The target is PurS from Metallosphaera, a subunit of phosphoribosylformylglycinamidine synthase, an enzyme of purine biosynthesis.

Target sequence: MYRVELIVINKDGVRDPEGETLKRYVLDPEVPNRISSARVGKFIELLVDASSKEEAERLVAKLAEEKRLYNPIVHKIRVRAERLEDGSS

The starting design is a helical minibinder of 89 residues: GMEEVIEEFIELLKERVSEKKDIYGLSDEDVKRTVEVYYEGFRDIYEKYKDKEDAESRKKFLASIEAVLLVNGEFLSAEEILRVLRKFQ

A model of the two together, with the target as the first chain:
């Protein structure tokens, strides 16, 4: 059993107005000139029955594309799986 | 019907993506392509359910449309999505 993290964020070259607002109005006043950029995205956690980390990651990436959980014109995804230990779920 | 749900969301997406073009740094072609990708995804869902008339299939259709839209918080808010969905429930 794998915990798979699916993160949906804006592509490089597509602005992230939520991240820009957060950085400008909330974060930069507290730590001036310390933050280069901020992004705000969606986090989707899936518990997946798979035989390997690689299989779990490929399955979730395929599902995200096929079921349109992101729009590749404006989004990119990051997928990372880790094996669950007993009692994690 | 199902076609009306898709048409309403596509018209709303055309409006919202275009309105936000500059703040996301999108070209006119990016706007057009973004909406086209959403339409293609909705069409795939429509084709899966179009010949099914039972209440469970209708629920699955609406849920599938909603799932695609939930990752589009930058273009359509949850309130906008729910407002349209309520018209077809």
């Amino acid at each position: 059993m794998y915990r798979v993290e699916l993160i949906v964020i804006n592509k490089d070259g597509v602005r992230d107005p939520e991240g820009e607002t957060l950085k400008r109005y909330v974060l930069d006043p507290e730590v001036p000139n310390r933050i280069s950029s901020a992004r705000v995205g969606k986090f989707i956690e899936l518990l997946v029955d798979a035989s390997s980390k690689e299989e779990a990651e490929r399955l979730v990436a395929k599902l995200a594309e096929e079921k349109r959980l992101y729009n590749p014109i404006v989004h990119k995804i990051r997928v990372r799986a880790e094996r669950l230990e007993d009692g994690s779920s | 019907g199902m076609e009306e749900v898709i048409e309403e969301f596509i018209e709303l997406l055309k409006e919202r993506v275009s309105e936000k073009k500059d703040i996301y740094g999108l070209s006119d072609e990016d706007v057009k392509r973004t909406v086209e990708v959403y339409y293609e995804g909705f069409r795939d869902i429509y084709e899966k359910y179009k010949d099914k008339e039972d209440a469970e299939s209708r629920k699955k259709f609406l849920a599938s449309i909603e799932a695609v839209l939930l990752v589009n918080g930058e273009f359509l808010s949850a309130e906008e999505i729910l407002r349209v969905l309520r018209k077809f429930q």

The site comprises two stretches of the target, G13 to P17 and E66 to H75, both largely loop, together with nearby strand residues including N10, K42 and I44. All structures and outcomes here are computed, and none is measured. Each trial modifies the best design so far, called the reference, and is compared with it.

## Trial 1: positions 34, 37 and 44

If T to A at position 34, V to D at position 37 and D to N at position 44 are introduced, the predicted verdict for binding is improvement. All lie in helix 2. A34 keeps the backbone hydrogen bond to target N71 and adds packing against target I73. D37 trades contact with target I73 for P72 and forms a salt bridge to target R68, while N44 gives up its own bridge to that arginine. No substitution can be credited alone, and all are carried into the new reference.

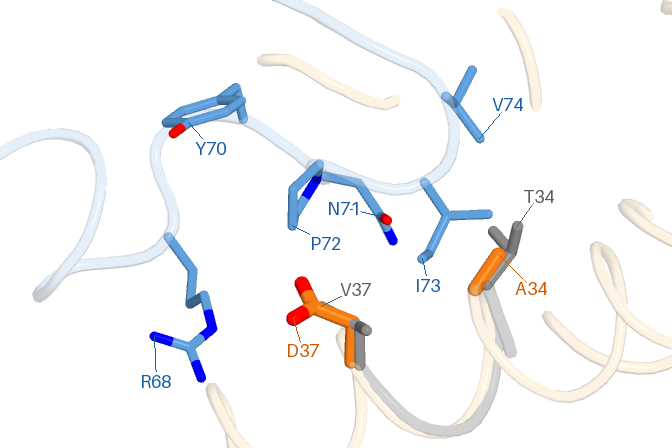
V to D at position 37 and T to A at position 34 near target R68, N71 and I73, with old side chains gray, new ones orange and target residues blue. In every panel, a dashed line is a polar contact in that particular model; the description keeps to bonds found in a majority of the models.

## Trial 2: position 38

For binding, Y to H at position 38 is predicted to be highly detrimental. In helix 2, Y38 rests against target N71; with histidine, no reliable complex emerges. The smaller, more polar ring may fill this space poorly. Y38 stays.

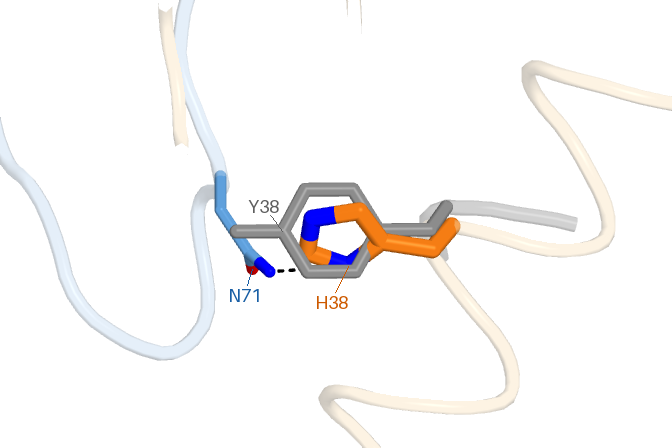
Y to H at position 38, beside target N71.

## Trial 3: position 37

There is reason to expect that D to R at position 37 makes binding much weaker. The arginine gains a salt bridge to target E65, but places a positive charge beside target R68, the former partner of D37. Repulsion probably outweighs the new pairing, and D37 is retained.

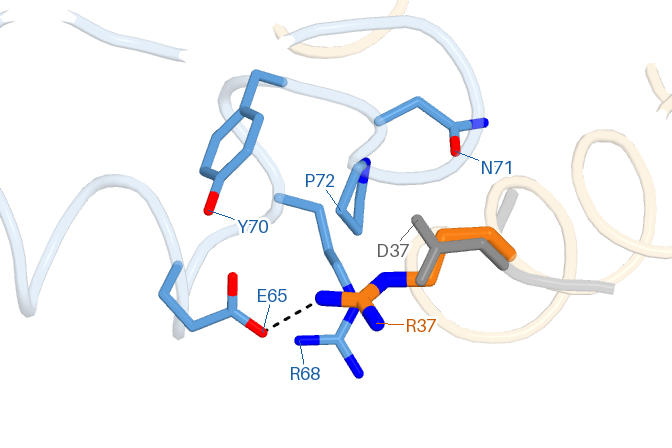
D to R at position 37, with target E65 and R68.

## Trial 4: positions 6, 33 and 37

The binder receives I to V at position 6, R to K at position 33 and D to V at position 37. The predicted outcome is essentially no change. Position 6 has no persistent target contact, and K33 lies against target I73 as arginine does. V37 replaces the salt bridge to target R68 with packing and a backbone hydrogen bond, so the bridge appears dispensable. The reference stands.

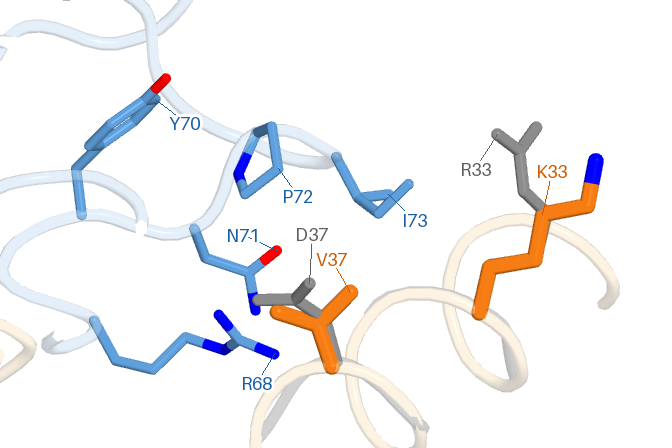
D to V at position 37 and R to K at position 33, with target R68, N71 and I73.

## Trial 5: positions 23, 26 and 37

The effect of I to P at position 23, L to M at position 26 and D to P at position 37 is predicted to be much weaker binding. The original residues contact target P17, V14 and R68, respectively, but the variant cannot be placed with confidence. Prolines may disrupt helices 1 and 2, although the individual effects are inseparable. None is kept.

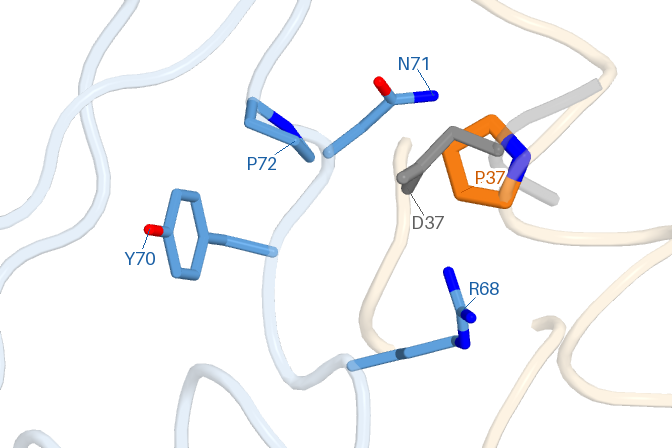
D to P at position 37, with target R68, N71 and P72.

## Trial 6: position 41

If G to Q is introduced at position 41, the predicted verdict is severe impairment. G41 in helix 2 only grazes target R68, and glutamine leaves the binding arrangement uncertain. There may be too little room for a long side chain. Glycine remains.

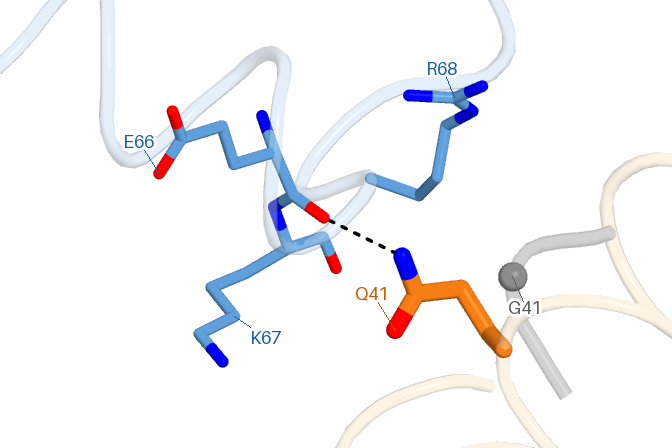
G to Q at position 41, near target E66, K67 and R68.

## Trial 7: position 25

For binding, G to A at position 25 is expected to be strongly detrimental. This loop glycine brushes target G13 and R15. Alanine packs against that arginine, but binder I23, L70 and F75 lose their contacts with target P17, K42 and V74. The loop may need a backbone conformation that favors glycine, which is retained.

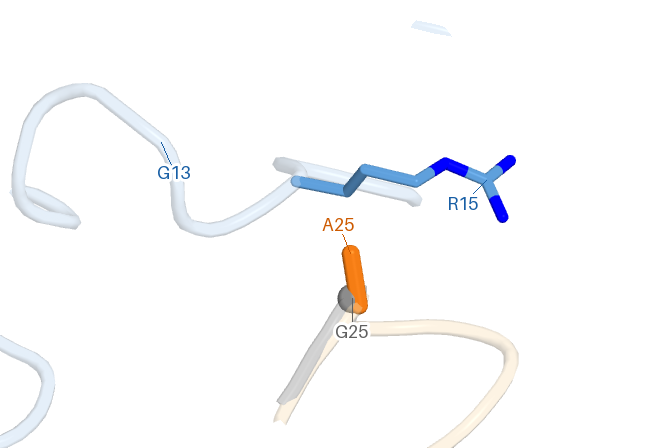
G to A at position 25, with target G13 and R15.

## Trial 8: position 26

There is reason to expect that L to V at position 26 weakens binding greatly. L26 extends from the loop to target V14, whereas the valine variant yields no dependable complex. A shorter side chain may fail to reach this hydrophobic partner. Leucine stays.

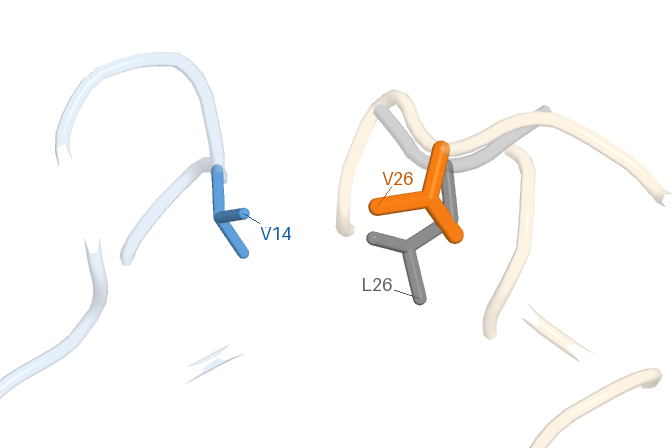
L to V at position 26, beside target V14.

## Trial 9: positions 37, 71 and 82

The binder receives D to I at position 37, V to I at position 71 and L to R at position 82. The computed outcome is about the same binding. Like valine, I37 packs against target R68 and forms a backbone hydrogen bond to it, perhaps offsetting the lost salt bridge. I71 adds target K42 to its contact with L69, while position 82 makes no lasting contact. The reference is unchanged.

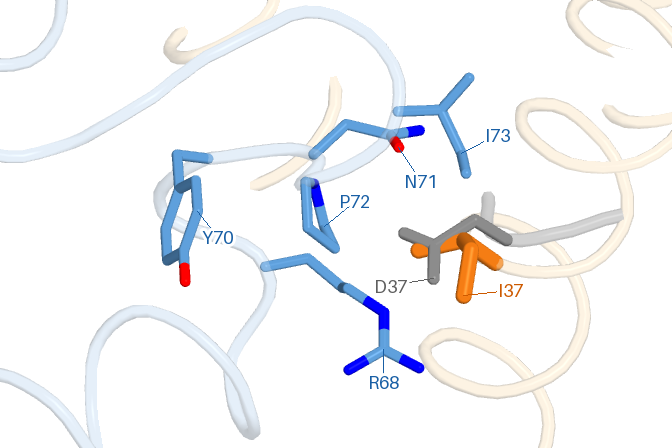
D to I at position 37, with target R68 and N71.

## Trial 10: position 23

The predicted effect of I to D at position 23 is stronger binding. Both side chains, in helix 1, lie against target P17, so the contacts do not explain the gain. D23 enters the reference.

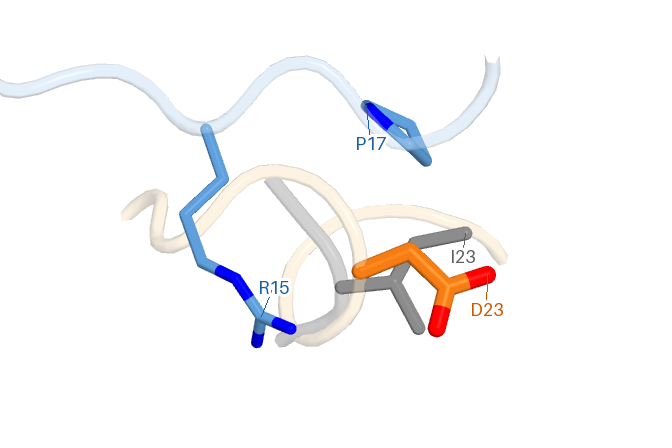
I to D at position 23, with target R15 and P17.

## Trial 11: positions 22, 30 and 75

If D to F at position 22, D to T at position 30 and F to A at position 75 are introduced, the predicted verdict is severe impairment. In the reference, D22 makes a backbone hydrogen bond to target R15, D30 skims target I73 and F75 covers target V74. The variant finds no convincing placement. Losing the aromatic ring is one plausible cause, but it is not tested alone. All are discarded.

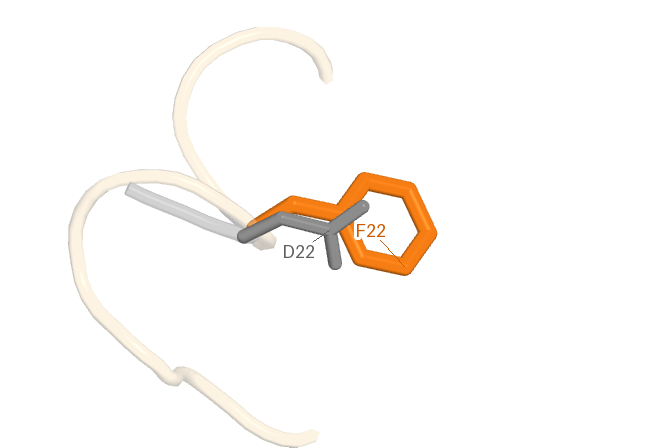
D to F at position 22, with no target residue close enough to be drawn.

## Trial 12: position 71

For binding, V to I at position 71 is predicted to be neutral. In helix 3, V71 now contacts target I44 and L69. Isoleucine retains only the latter, and binder L70 loses its backbone hydrogen bond to target K42. The extra bulk brings no apparent benefit, so valine stays.

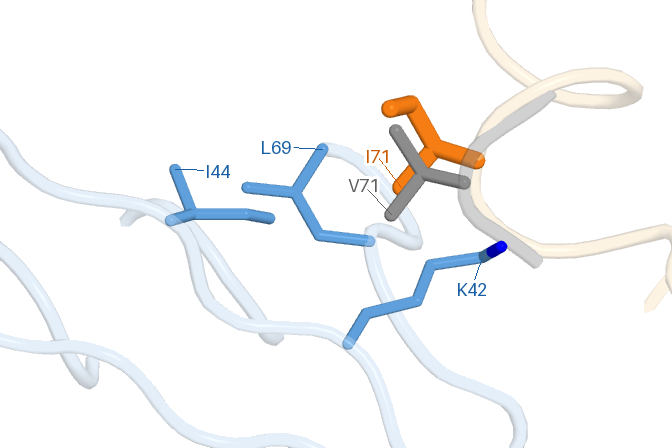
V to I at position 71, with target K42, I44 and L69.

## Trial 13: position 30

There is reason to expect that D to A at position 30 makes binding neither stronger nor weaker. Either residue in helix 2 makes only marginal contact with target I73, suggesting that the charge matters little. D30 remains.

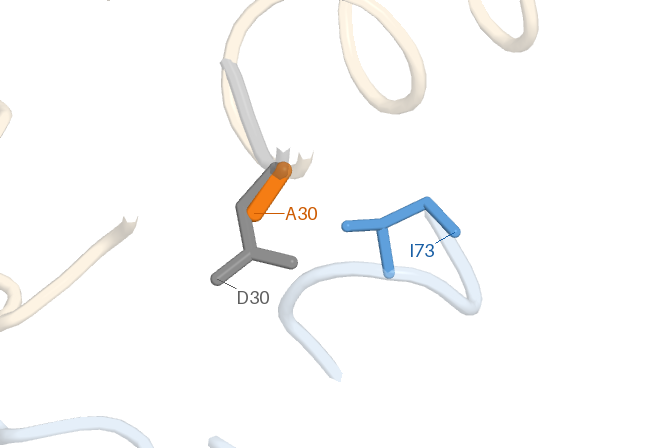
D to A at position 30, near target I73.

## Trial 14: position 26

A change is made to the binder: L to G at position 26. The predicted outcome is a steep decline, with no trustworthy complex. Glycine removes the side chain that meets target V14. Together with the valine result, this suggests that leucine's reach matters, and it is kept.

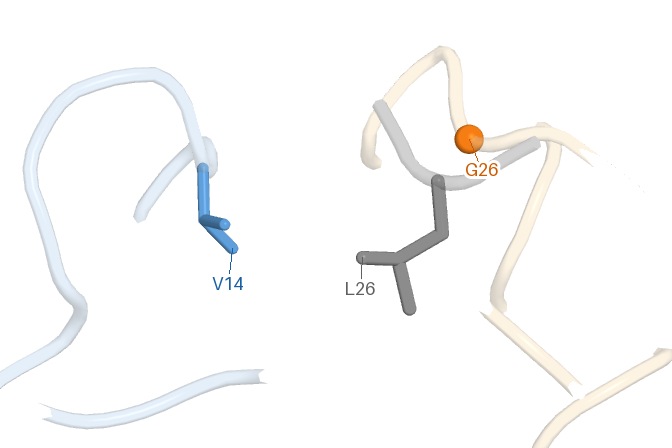
L to G at position 26 near target V14, with the variant laid onto the earlier design's pose.

## Trial 15: position 33

The expected effect of R to N at position 33 is little change in binding. Asparagine preserves the packing against target I73, so a positive charge seems unnecessary. Binder E40 also gains a salt bridge to target R68, without evident benefit. R33 stays.

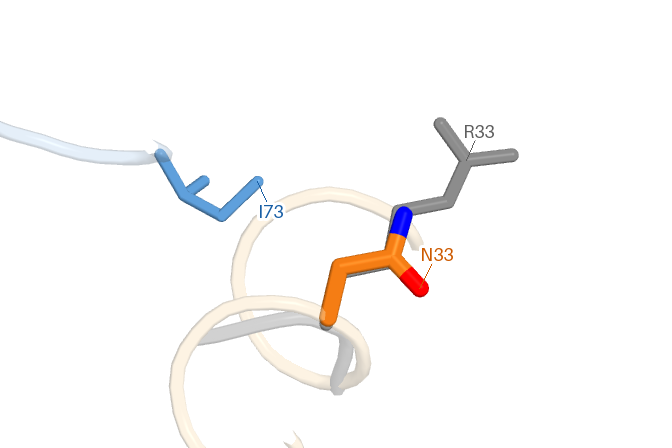
R to N at position 33, beside target I73.

## Trial 16: position 74

If E to T is introduced at position 74, the predicted verdict is improvement. Both loop residues hydrogen bond to target H75. Elsewhere, binder L26 gains contact with target V74, while binder N72 loses contacts with target L69 and N71. The shorter, uncharged side chain may let the interface settle differently, though the cause is uncertain. T74 joins the reference.

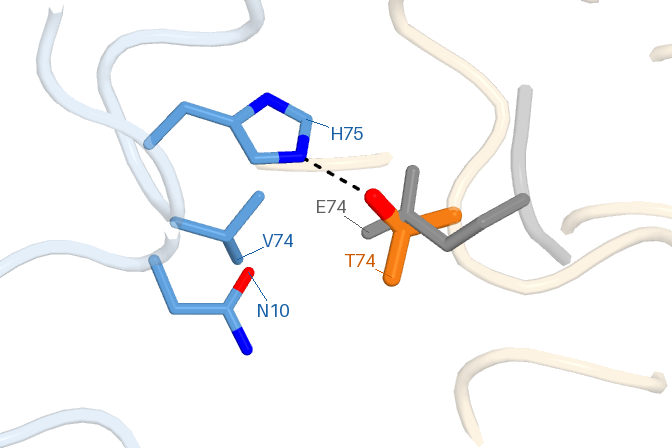
E to T at position 74, with target N10, V74 and H75.

## Trial 17: position 23

For binding, D to L at position 23 is expected to be neutral. In this reference, D23 only grazes target R15 and P17. Leucine packs against the proline, but binder D22 loses its backbone hydrogen bond to target R15. The earlier gain therefore seems not to depend simply on negative charge. D23 is retained.

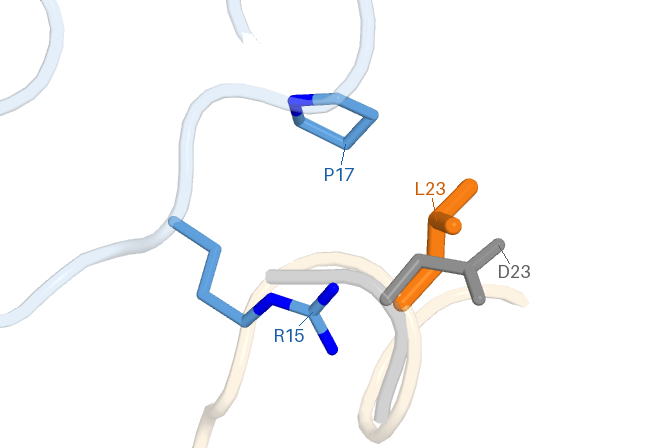
D to L at position 23, with target R15 and P17.

## Trial 18: position 24

There is reason to expect that Y to W at position 24 makes binding much weaker. Y24 in helix 1 packs against target V14 and P17 and shares a backbone hydrogen bond with target R15. Tryptophan keeps these and also reaches target N10 and V74, while another backbone bond to R15 shifts from binder D22 to D23. The larger ring may crowd the site, though the contacts alone do not explain the decline. Y24 stays.

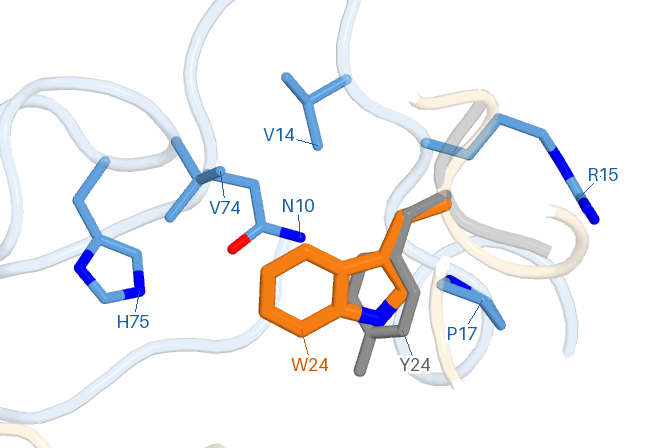
Y to W at position 24, with target N10, V14, R15, P17 and V74.

## The resulting design

The best design comes from trial 16 and carries D23, A34, D37, N44 and T74. Its interface is modelled with confidence, and it is predicted to bind far better than the starting design.

Final sequence: GMEEVIEEFIELLKERVSEKKDDYGLSDEDVKRAVEDYYEGFRNIYEKYKDKEDAESRKKFLASIEAVLLVNGTFLSAEEILRVLRKFQ

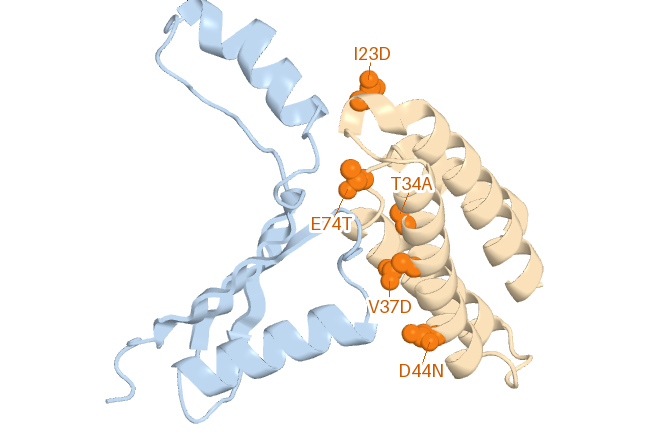
The final complex, with the target pale blue, the binder pale orange and side chains that differ from the start as orange spheres.

## What the target favors

At target V14 to P17, the predictions favor tyrosine at binder position 24, glycine at 25 and leucine at 26, with backbone hydrogen bonds to target R15. Along target R68 to I73, they favor tyrosine at 38 and glycine at 41. Position 37 accepts aspartate and, in combined substitutions, valine or isoleucine, while positions 30 and 33 are tolerant.

The modelled interface also uses binder A34 against target I73, E40 paired with target R68, V71 against target I44 and L69, and F75 against target V74. A short polar threonine at 74 suits target H75.

The predictions disfavor arginine at 37 beside target R68, added bulk at 24, 25 or 41, smaller residues at 26 or 38, and possibly prolines in the contacting helices.